The target was an acetyltransferase domain containing protein.

Target sequence: MIQYQHWEDSIRILVTDEQHHGSVQVFIPRHTEEKPLDGEGDALIYSLWVGERHRGRGVAKLLMEAAERELKSCGITTVAISWDGRDSPQWVLQWYERLGYEKKAFDYRCCTLLKHL

Starting binder sequence: NEEEEGNRFRAADSILLRYYFLYKRGKLTLDEVIAKILEAVAENELTDGELAFIINKFLTRIAQ

Predicted complex (target, then binder):
């Protein structure tokens, strides 16, 4: 399920698994000159989660693919993810890389990754 | 339940992201951000714990 929330400054997209086992969110500034979170990319994917009982079953990958399809349909060609080592394990960072995201900035505990859609 | 808890957490995370973005661009002052966060917390019926999460994460991010 795909839900849009329109703000004056930006667009929020909520992507939810059809059986509600997880979700991911997308943030799109309305002006392409306005990069989210001081990072690269014309949009940000954030708040990816999968219910504990449903992890390891490809739900997260399907959510990311759906979010990327929505971004392509919106005309977005570059998307960033912010990984925070204070609340996300290292294997998640490596998993983003396997999805085609490249590290663009790394600060002690945080990493900005970018993907060209 | 897990769905309801997840919905409140997603609302909290979206509130943080939006107002962090506006603050970093100079569209809102710190006092205005705090007021907007409190309004959004009330409008979305977030708990005191979720409010504390939003405020703490916001302050940590602006200190970087």
């Amino acid at each position: 399920m795909i839900q849009y929330q329109h703000w004056e400054d930006s667009i929020r997209i909520l992507v939810t698994d059809e059986q509600h086992h997880g979700s991911v969110q997308v943030f799109i500034p309305r002006h392409t000159e306005e990069k989210p979170l001081d990072g690269e990319g014309d949009a940000l994917i954030y708040s990816l989660w999968v219910g504990e009982r449903h992890r390891g079953r490809g739900v997260a990958k399907l959510l990311m693919e759906a979010a990327e399809r929505e971004l392509k349909s919106c005309g977005i060609t570059t998307v960033a993810i912010s990984w925070d080592g204070r609340d996300s394990p290292q294997w998640v960072l490596q998993w983003y890389e396997r999805l085609g995201y490249e590290k663009k900035a790394f600060d002690y505990r945080c990493c900005t990754l970018l993907k060209h859609l | 339940n897990e769905e309801e808890e997840g919905n409140r957490f997603r609302a909290a995370d979206s509130i943080l992201l939006r107002y962090y973005f506006l603050y970093k661009r100079g569209k809102l002052t710190l006092d205005e951000v705090i007021a907007k966060i409190l309004e959004a917390v009330a409008e979305n019926e977030l708990t005191d714990g979720e409010l504390a999460f939003i405020i703490n994460k916001f302050l940590t991010r602006i200190a970087q």

All structures and outcomes here were computed, with no binding measurements behind them.

The first design swapped Arg18 to Leu in the binder's first helix and was predicted to diminish binding. Arg18 had lain against target Trp7 and formed a salt bridge with target Asp9. Leucine cannot pair with that carboxylate, a plausible cause, though the variant could not be placed reliably. The start remained the running best.

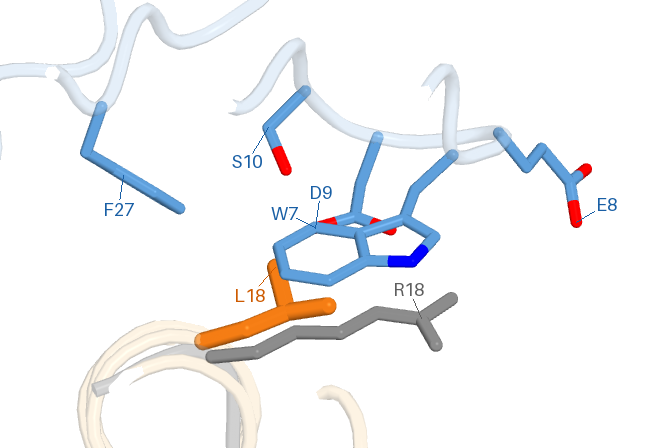
Arg18 to Leu, overlaid on the earlier pose, with the old side chain gray, the new one orange and target residues including Trp7, Asp9 and Phe27 blue. The close-ups each come from a single predicted structure, whose polar contacts are dashed; the text counts only contacts that most of the models share.

Swapping Glu3 to Ala, near the beginning of that helix, was inferior by the score. Glu3 had rested against target His20, but the alanine variant gave no trustworthy pose, so it was unclear whether that contact had anything to do with the result.

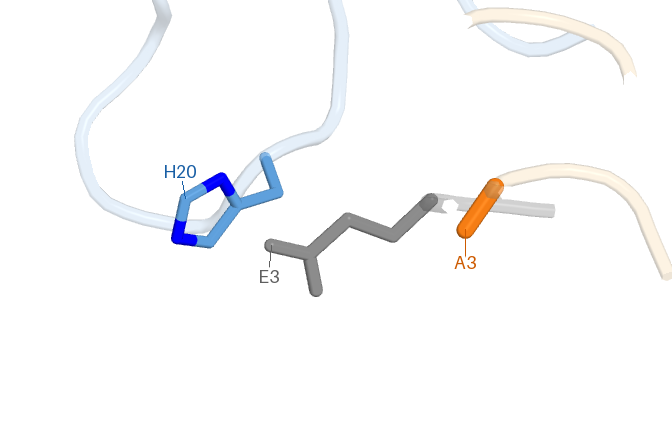
Glu3 to Ala, beside target His20.

Leu17 to Val, midway along the first helix, was predicted to boost binding greatly. Valine kept leucine's contacts with target Phe27, Leu44 and Tyr46. Binder Arg18 gained packing against target Phe27, while binder Arg10 stopped packing against target Ser23 and binder Ser14 lost its hydrogen bond to target Gln25. The shorter side chain probably let the helix settle better on this hydrophobic patch. This design became the running best.

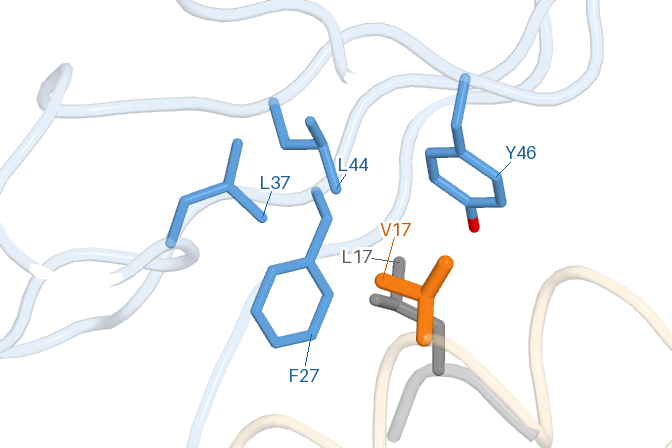
Leu17 to Val, among target Phe27, Leu37, Leu44 and Tyr46.

The next design combined Ser14 to Asp with Val17 to Met, both in the first helix, and was far inferior by the score. Ser14 had hydrogen-bonded to target Arg12 and Tyr46; aspartate made a salt bridge to that arginine, hydrogen-bonded to target Gln25 and Tyr46, and touched target Trp7. Methionine added target Pro36 to valine's contacts. Binder Arg18, however, lost target Phe27 and its salt bridge to target Asp9, which now paired with binder Lys27. The larger side chains may have disturbed the seating of the helix, but neither swap could be blamed alone.

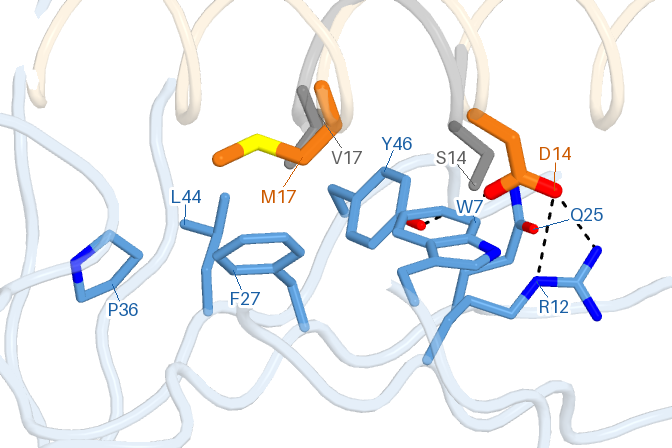
Ser14 to Asp and Val17 to Met, with target Trp7, Arg12, Gln25, Phe27, Pro36, Leu44 and Tyr46.

Ser14 to Pro, together with Gln64 to Ile at the binder's C terminus, was predicted to diminish binding sharply. No dependable pose emerged. Gln64 had only grazed target Arg86, Asp107 and Cys110, whereas proline removed serine's hydrogen-bonding hydroxyl and put a helix breaker mid-helix. Proline was therefore the likelier culprit, although it was not tested alone.

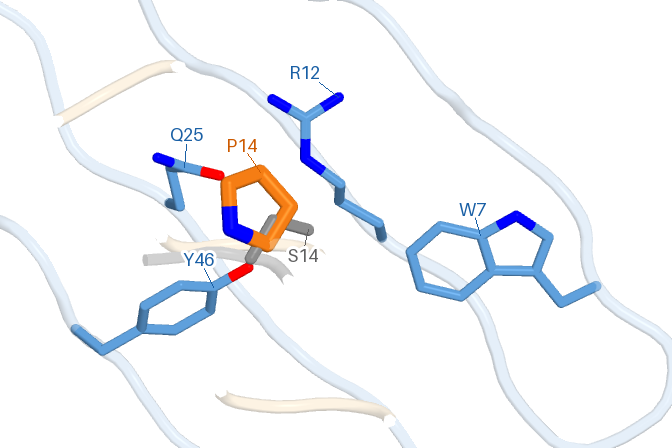
Ser14 to Pro, near target Trp7, Arg12, Gln25 and Tyr46.

Swapping Arg25 to Lys, at the end of the first helix, was superior by the score. Both side chains lay against target Glu34, but lysine added a hydrogen bond to the backbone of target Lys35. Its compact amine perhaps fitted this loop better than a broad guanidinium, while keeping the positive charge. Lys25 joined Val17 in the running best.

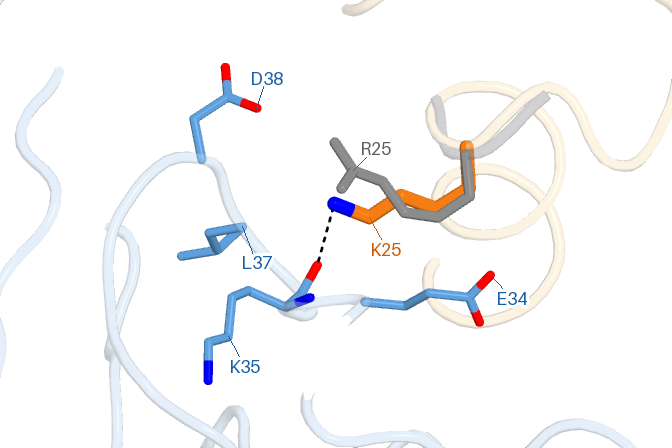
Arg25 to Lys, beside target Glu34, Lys35, Leu37 and Asp38.

A design pairing Phe9 to Arg, in the first helix, with Lys27 to Arg, in the following loop, was predicted to boost binding. Phe9 had made no lasting target contact, and Arg9 only brushed target Trp49. Arg27 kept lysine's salt bridge to target Glu34, and binder Arg10 gained a hydrogen bond to target Ser23. That bond may have helped, but the credit could not be divided between the swaps. Both were carried forward.

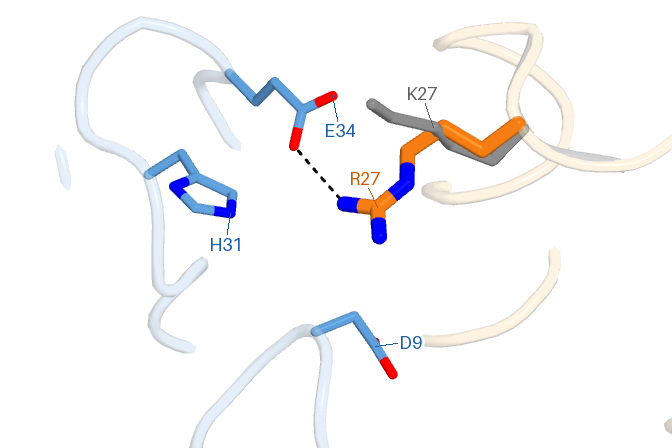
Lys27 to Arg, with target Asp9, His31 and Glu34.

Ala12 to Ile, in the first helix, left predicted binding about the same. Neither residue engaged the target consistently, which probably explained the tolerance for extra bulk. The salt bridge from binder Lys57 to target Asp87 disappeared without evident cost. The swap was not kept.

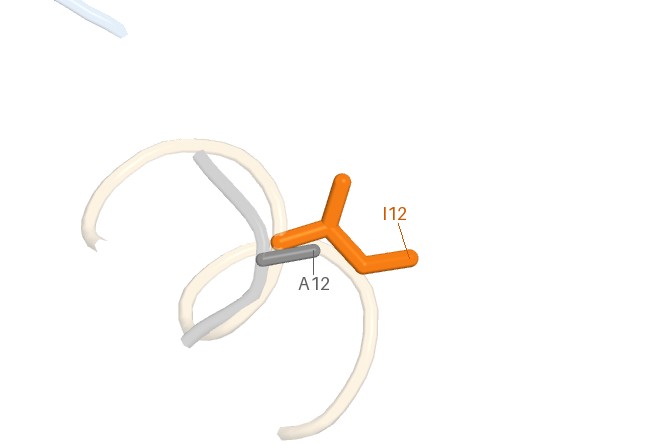
Ala12 to Ile, with no target residue near enough to draw.

Ala11 to Tyr with Asp13 to Ser, both in the first helix, was inferior by the score. Where alanine had no stable partner, tyrosine hydrogen-bonded to target Gln5 and lay against it and target Trp7. Asp13 had packed against target Tyr46 and Ser47, hydrogen-bonding to the latter, but serine only skimmed that surface. Binder Arg10 also lost its hydrogen bond to target Ser23, while binder Arg18 added packing against target Asp9. The losses may have outweighed the gains, though neither swap was isolated.

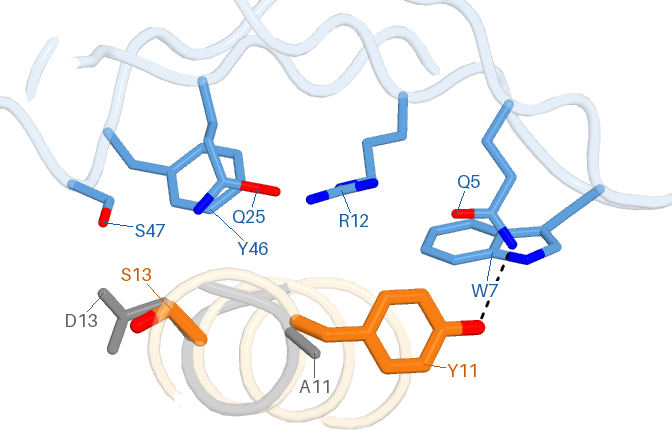
Ala11 to Tyr and Asp13 to Ser, with target Gln5, Trp7, Arg12, Gln25, Tyr46 and Ser47.

In the binder's third helix, Lys57 to Tyr was predicted to diminish binding. Lysine's salt bridge to target Asp87 went, and tyrosine found no lasting partner. Binder Arg61 gained a salt bridge to target Asp84 but also approached the like charge of target Arg86. Poorer charge matching was one possible reason, though the lost bridge alone seemed insufficient, having vanished harmlessly with Ala12 to Ile.

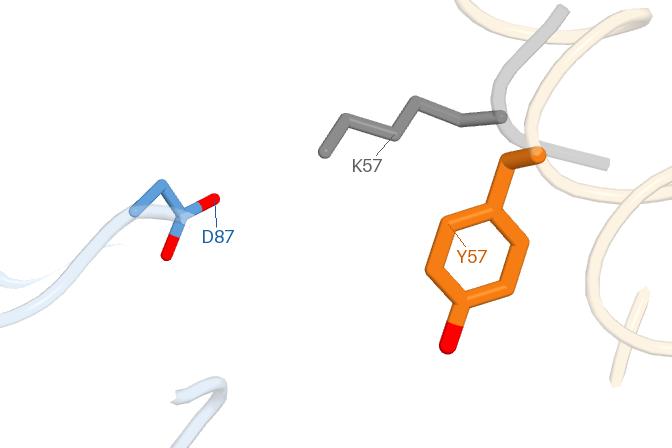
Lys57 to Tyr, beside target Asp87.

Lys24 to Leu, late in the first helix, was level with the running best by the score. Lysine had by now only a glancing contact with target Asp38. Leucine packed against target Leu37 and Asp38, and binder Lys25 gained packing against target Lys35. These extra contacts brought no clear benefit, and Lys24 stayed.

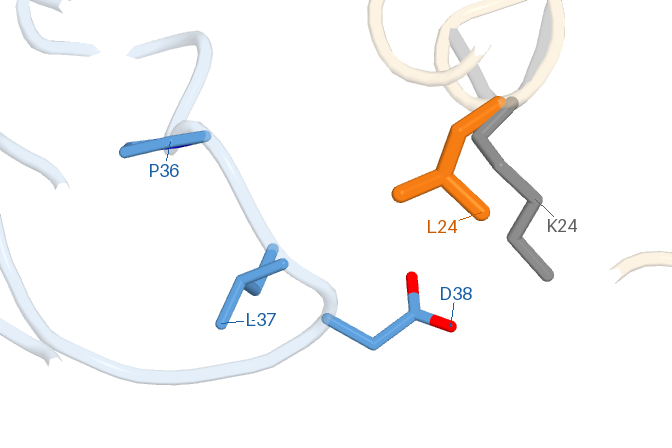
Lys24 to Leu, near target Pro36, Leu37 and Asp38.

Combining Phe21 to Ala, in the first helix, with Gln64 to His gave a design inferior by the score. The binder's phenyl ring had spanned target Phe27, Pro29, Glu34, Lys35 and Pro36, of which alanine reached only Phe27. Binder Lys25 lost its hydrogen bond to the target backbone, and binder Arg10 its packing against target Leu14. Histidine traded a faint touch on target Arg86 for packing against target Tyr108. Removing the ring seemed the likelier cause, but this design could not separate the swaps.

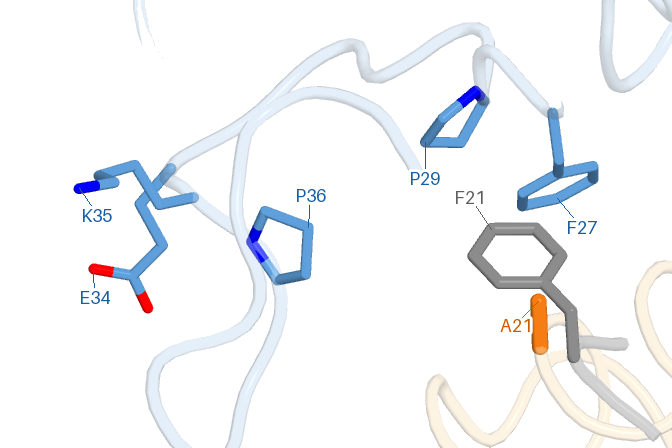
Phe21 to Ala, with target Phe27, Pro29, Glu34, Lys35 and Pro36.

Swapping Glu3 to Asn made no appreciable difference to predicted binding. In the running best, Glu3 no longer held a consistent target contact, and asparagine made none either, suggesting that the charge was dispensable. Glutamate was retained.

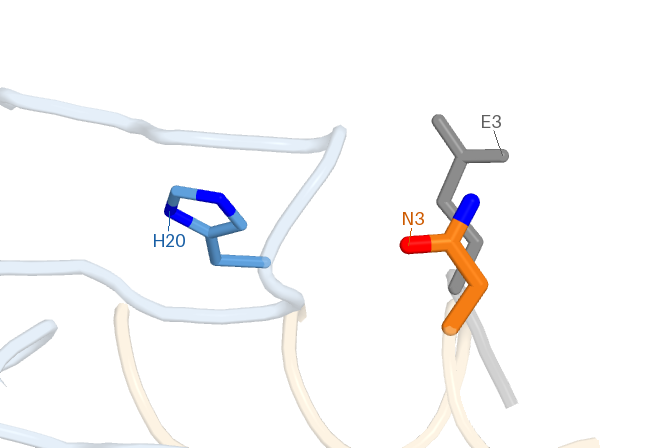
Glu3 to Asn, with target His20.

Ser14 to Glu was predicted to diminish binding. Glutamate lay against target Trp7 and Arg12, but gave up serine's hydrogen bonds to target Arg12 and Tyr46 and formed no salt bridge in return. Together with the aspartate and proline designs, this suggested a site suited to a small, neutral hydrogen-bonding residue, despite the positive charge nearby.

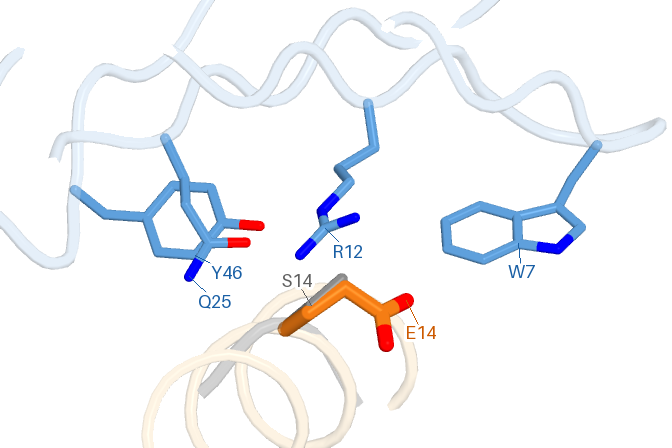
Ser14 to Glu, among target Trp7, Arg12, Gln25 and Tyr46.

A design with Glu3 to Gln was comparable to the running best by the score and was not adopted. Neither the acid nor its similarly sized amide held on to the target, consistent with a position now outside the interface.

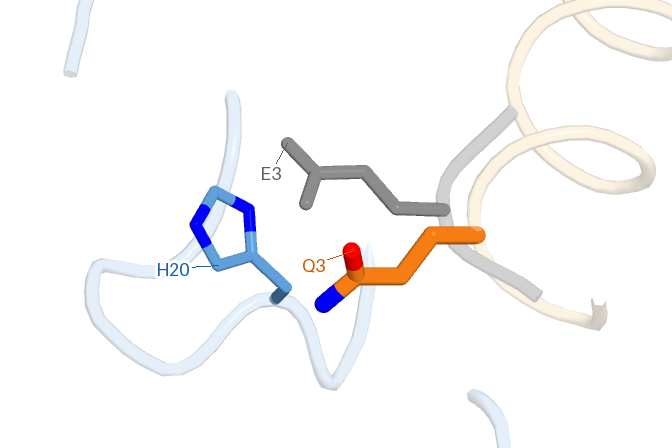
Glu3 to Gln, with target His20.

Phe21 to Ile was inferior by the score. Like alanine, isoleucine kept target Phe27 but missed target Pro29, Glu34, Lys35 and Pro36. This swap isolated the position and implied that hydrophobicity alone was not enough: the reach and flat face of the ring probably bridged the target's strand and its adjoining loop.

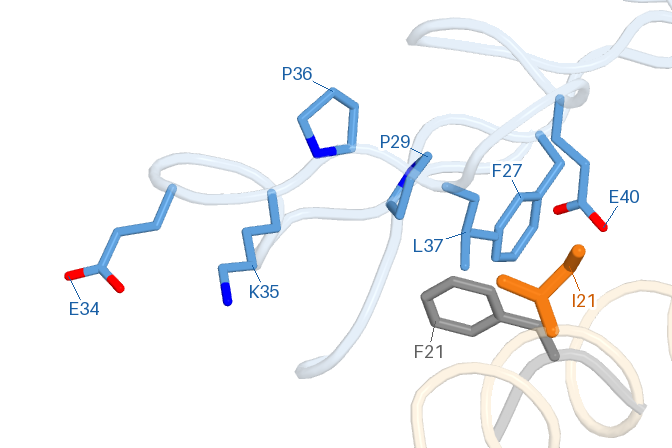
Phe21 to Ile, with target residues including Phe27, Pro29, Glu34, Lys35 and Pro36.

With Glu3 to His, predicted binding was essentially unchanged. Histidine just grazed target Glu18, where glutamate had no regular partner, apparently too little to matter. The running best stood.

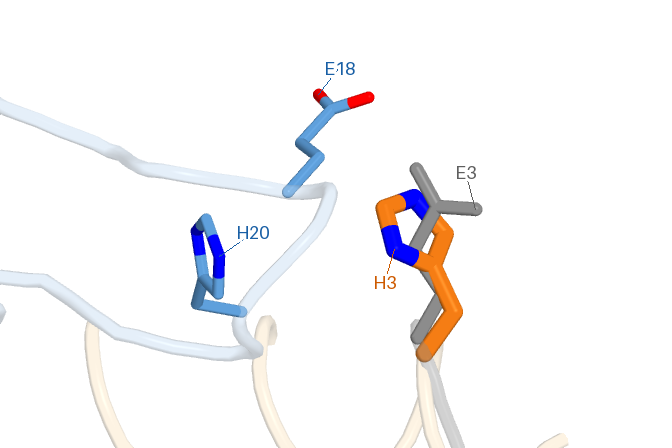
Glu3 to His, near target Glu18 and His20.

Glu50 to Asp, in the third helix, was about equal by the score and was not kept. The swap shortened the side chain and preserved its charge, and neither form made a persistent target contact.

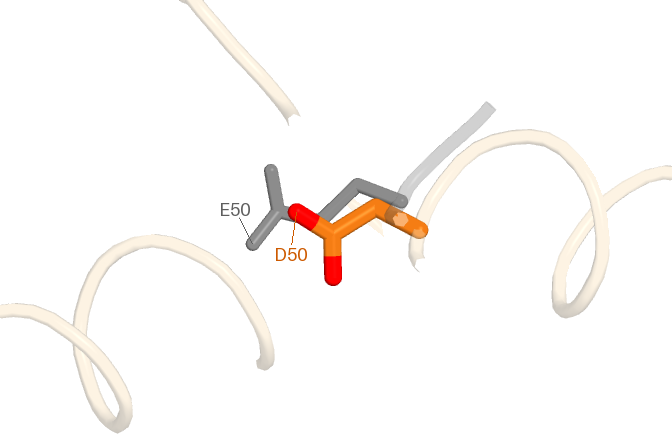
Glu50 to Asp, with no target residue within drawing distance.

The best design overall carried Phe9 to Arg, Leu17 to Val, Arg25 to Lys and Lys27 to Arg. It was far superior to the start by the score, and its interface was predicted with confidence.

Final binder sequence: NEEEEGNRRRAADSILVRYYFLYKKGRLTLDEVIAKILEAVAENELTDGELAFIINKFLTRIAQ

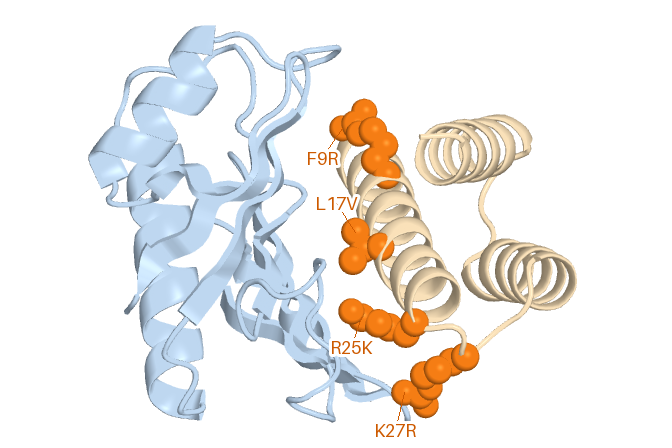
The whole final complex, with the target pale blue, the binder pale orange and side chains that differ from the start as orange spheres.

Against this target, the predictions favored an interface carried mainly by the binder's first helix, with a hydrophobic center of closely matched size: a compact valine at position 17 against target Phe27 and Tyr46, and an aromatic ring at 21 reaching from target Phe27 to Pro29 and Pro36. On one side they favored hydrogen bonds, from binder Arg10 to target Ser23 and Gln25, binder Asp13 to target Ser47, and a small, neutral binder Ser14 to target Arg12 and Tyr46. Toward the target's loops they favored basic side chains, with binder Arg18, Arg27 and Lys57 pairing with target Asp9, Glu34 and Asp87 respectively, and binder Lys25 reaching the backbone of target Lys35.

The predictions disfavored designs with an acid or proline at binder position 14, a longer side chain at 17, a smaller aliphatic one at 21, or an uncharged replacement at 18 or 57. The swaps tried at 12, 24 and 50 changed little, as did polar ones at 3, although alanine there was inferior in the starting design. Extra contacts alone did not reliably boost predicted binding; the predictions mostly favored modest changes that preserved the central packing and the polar contacts around it.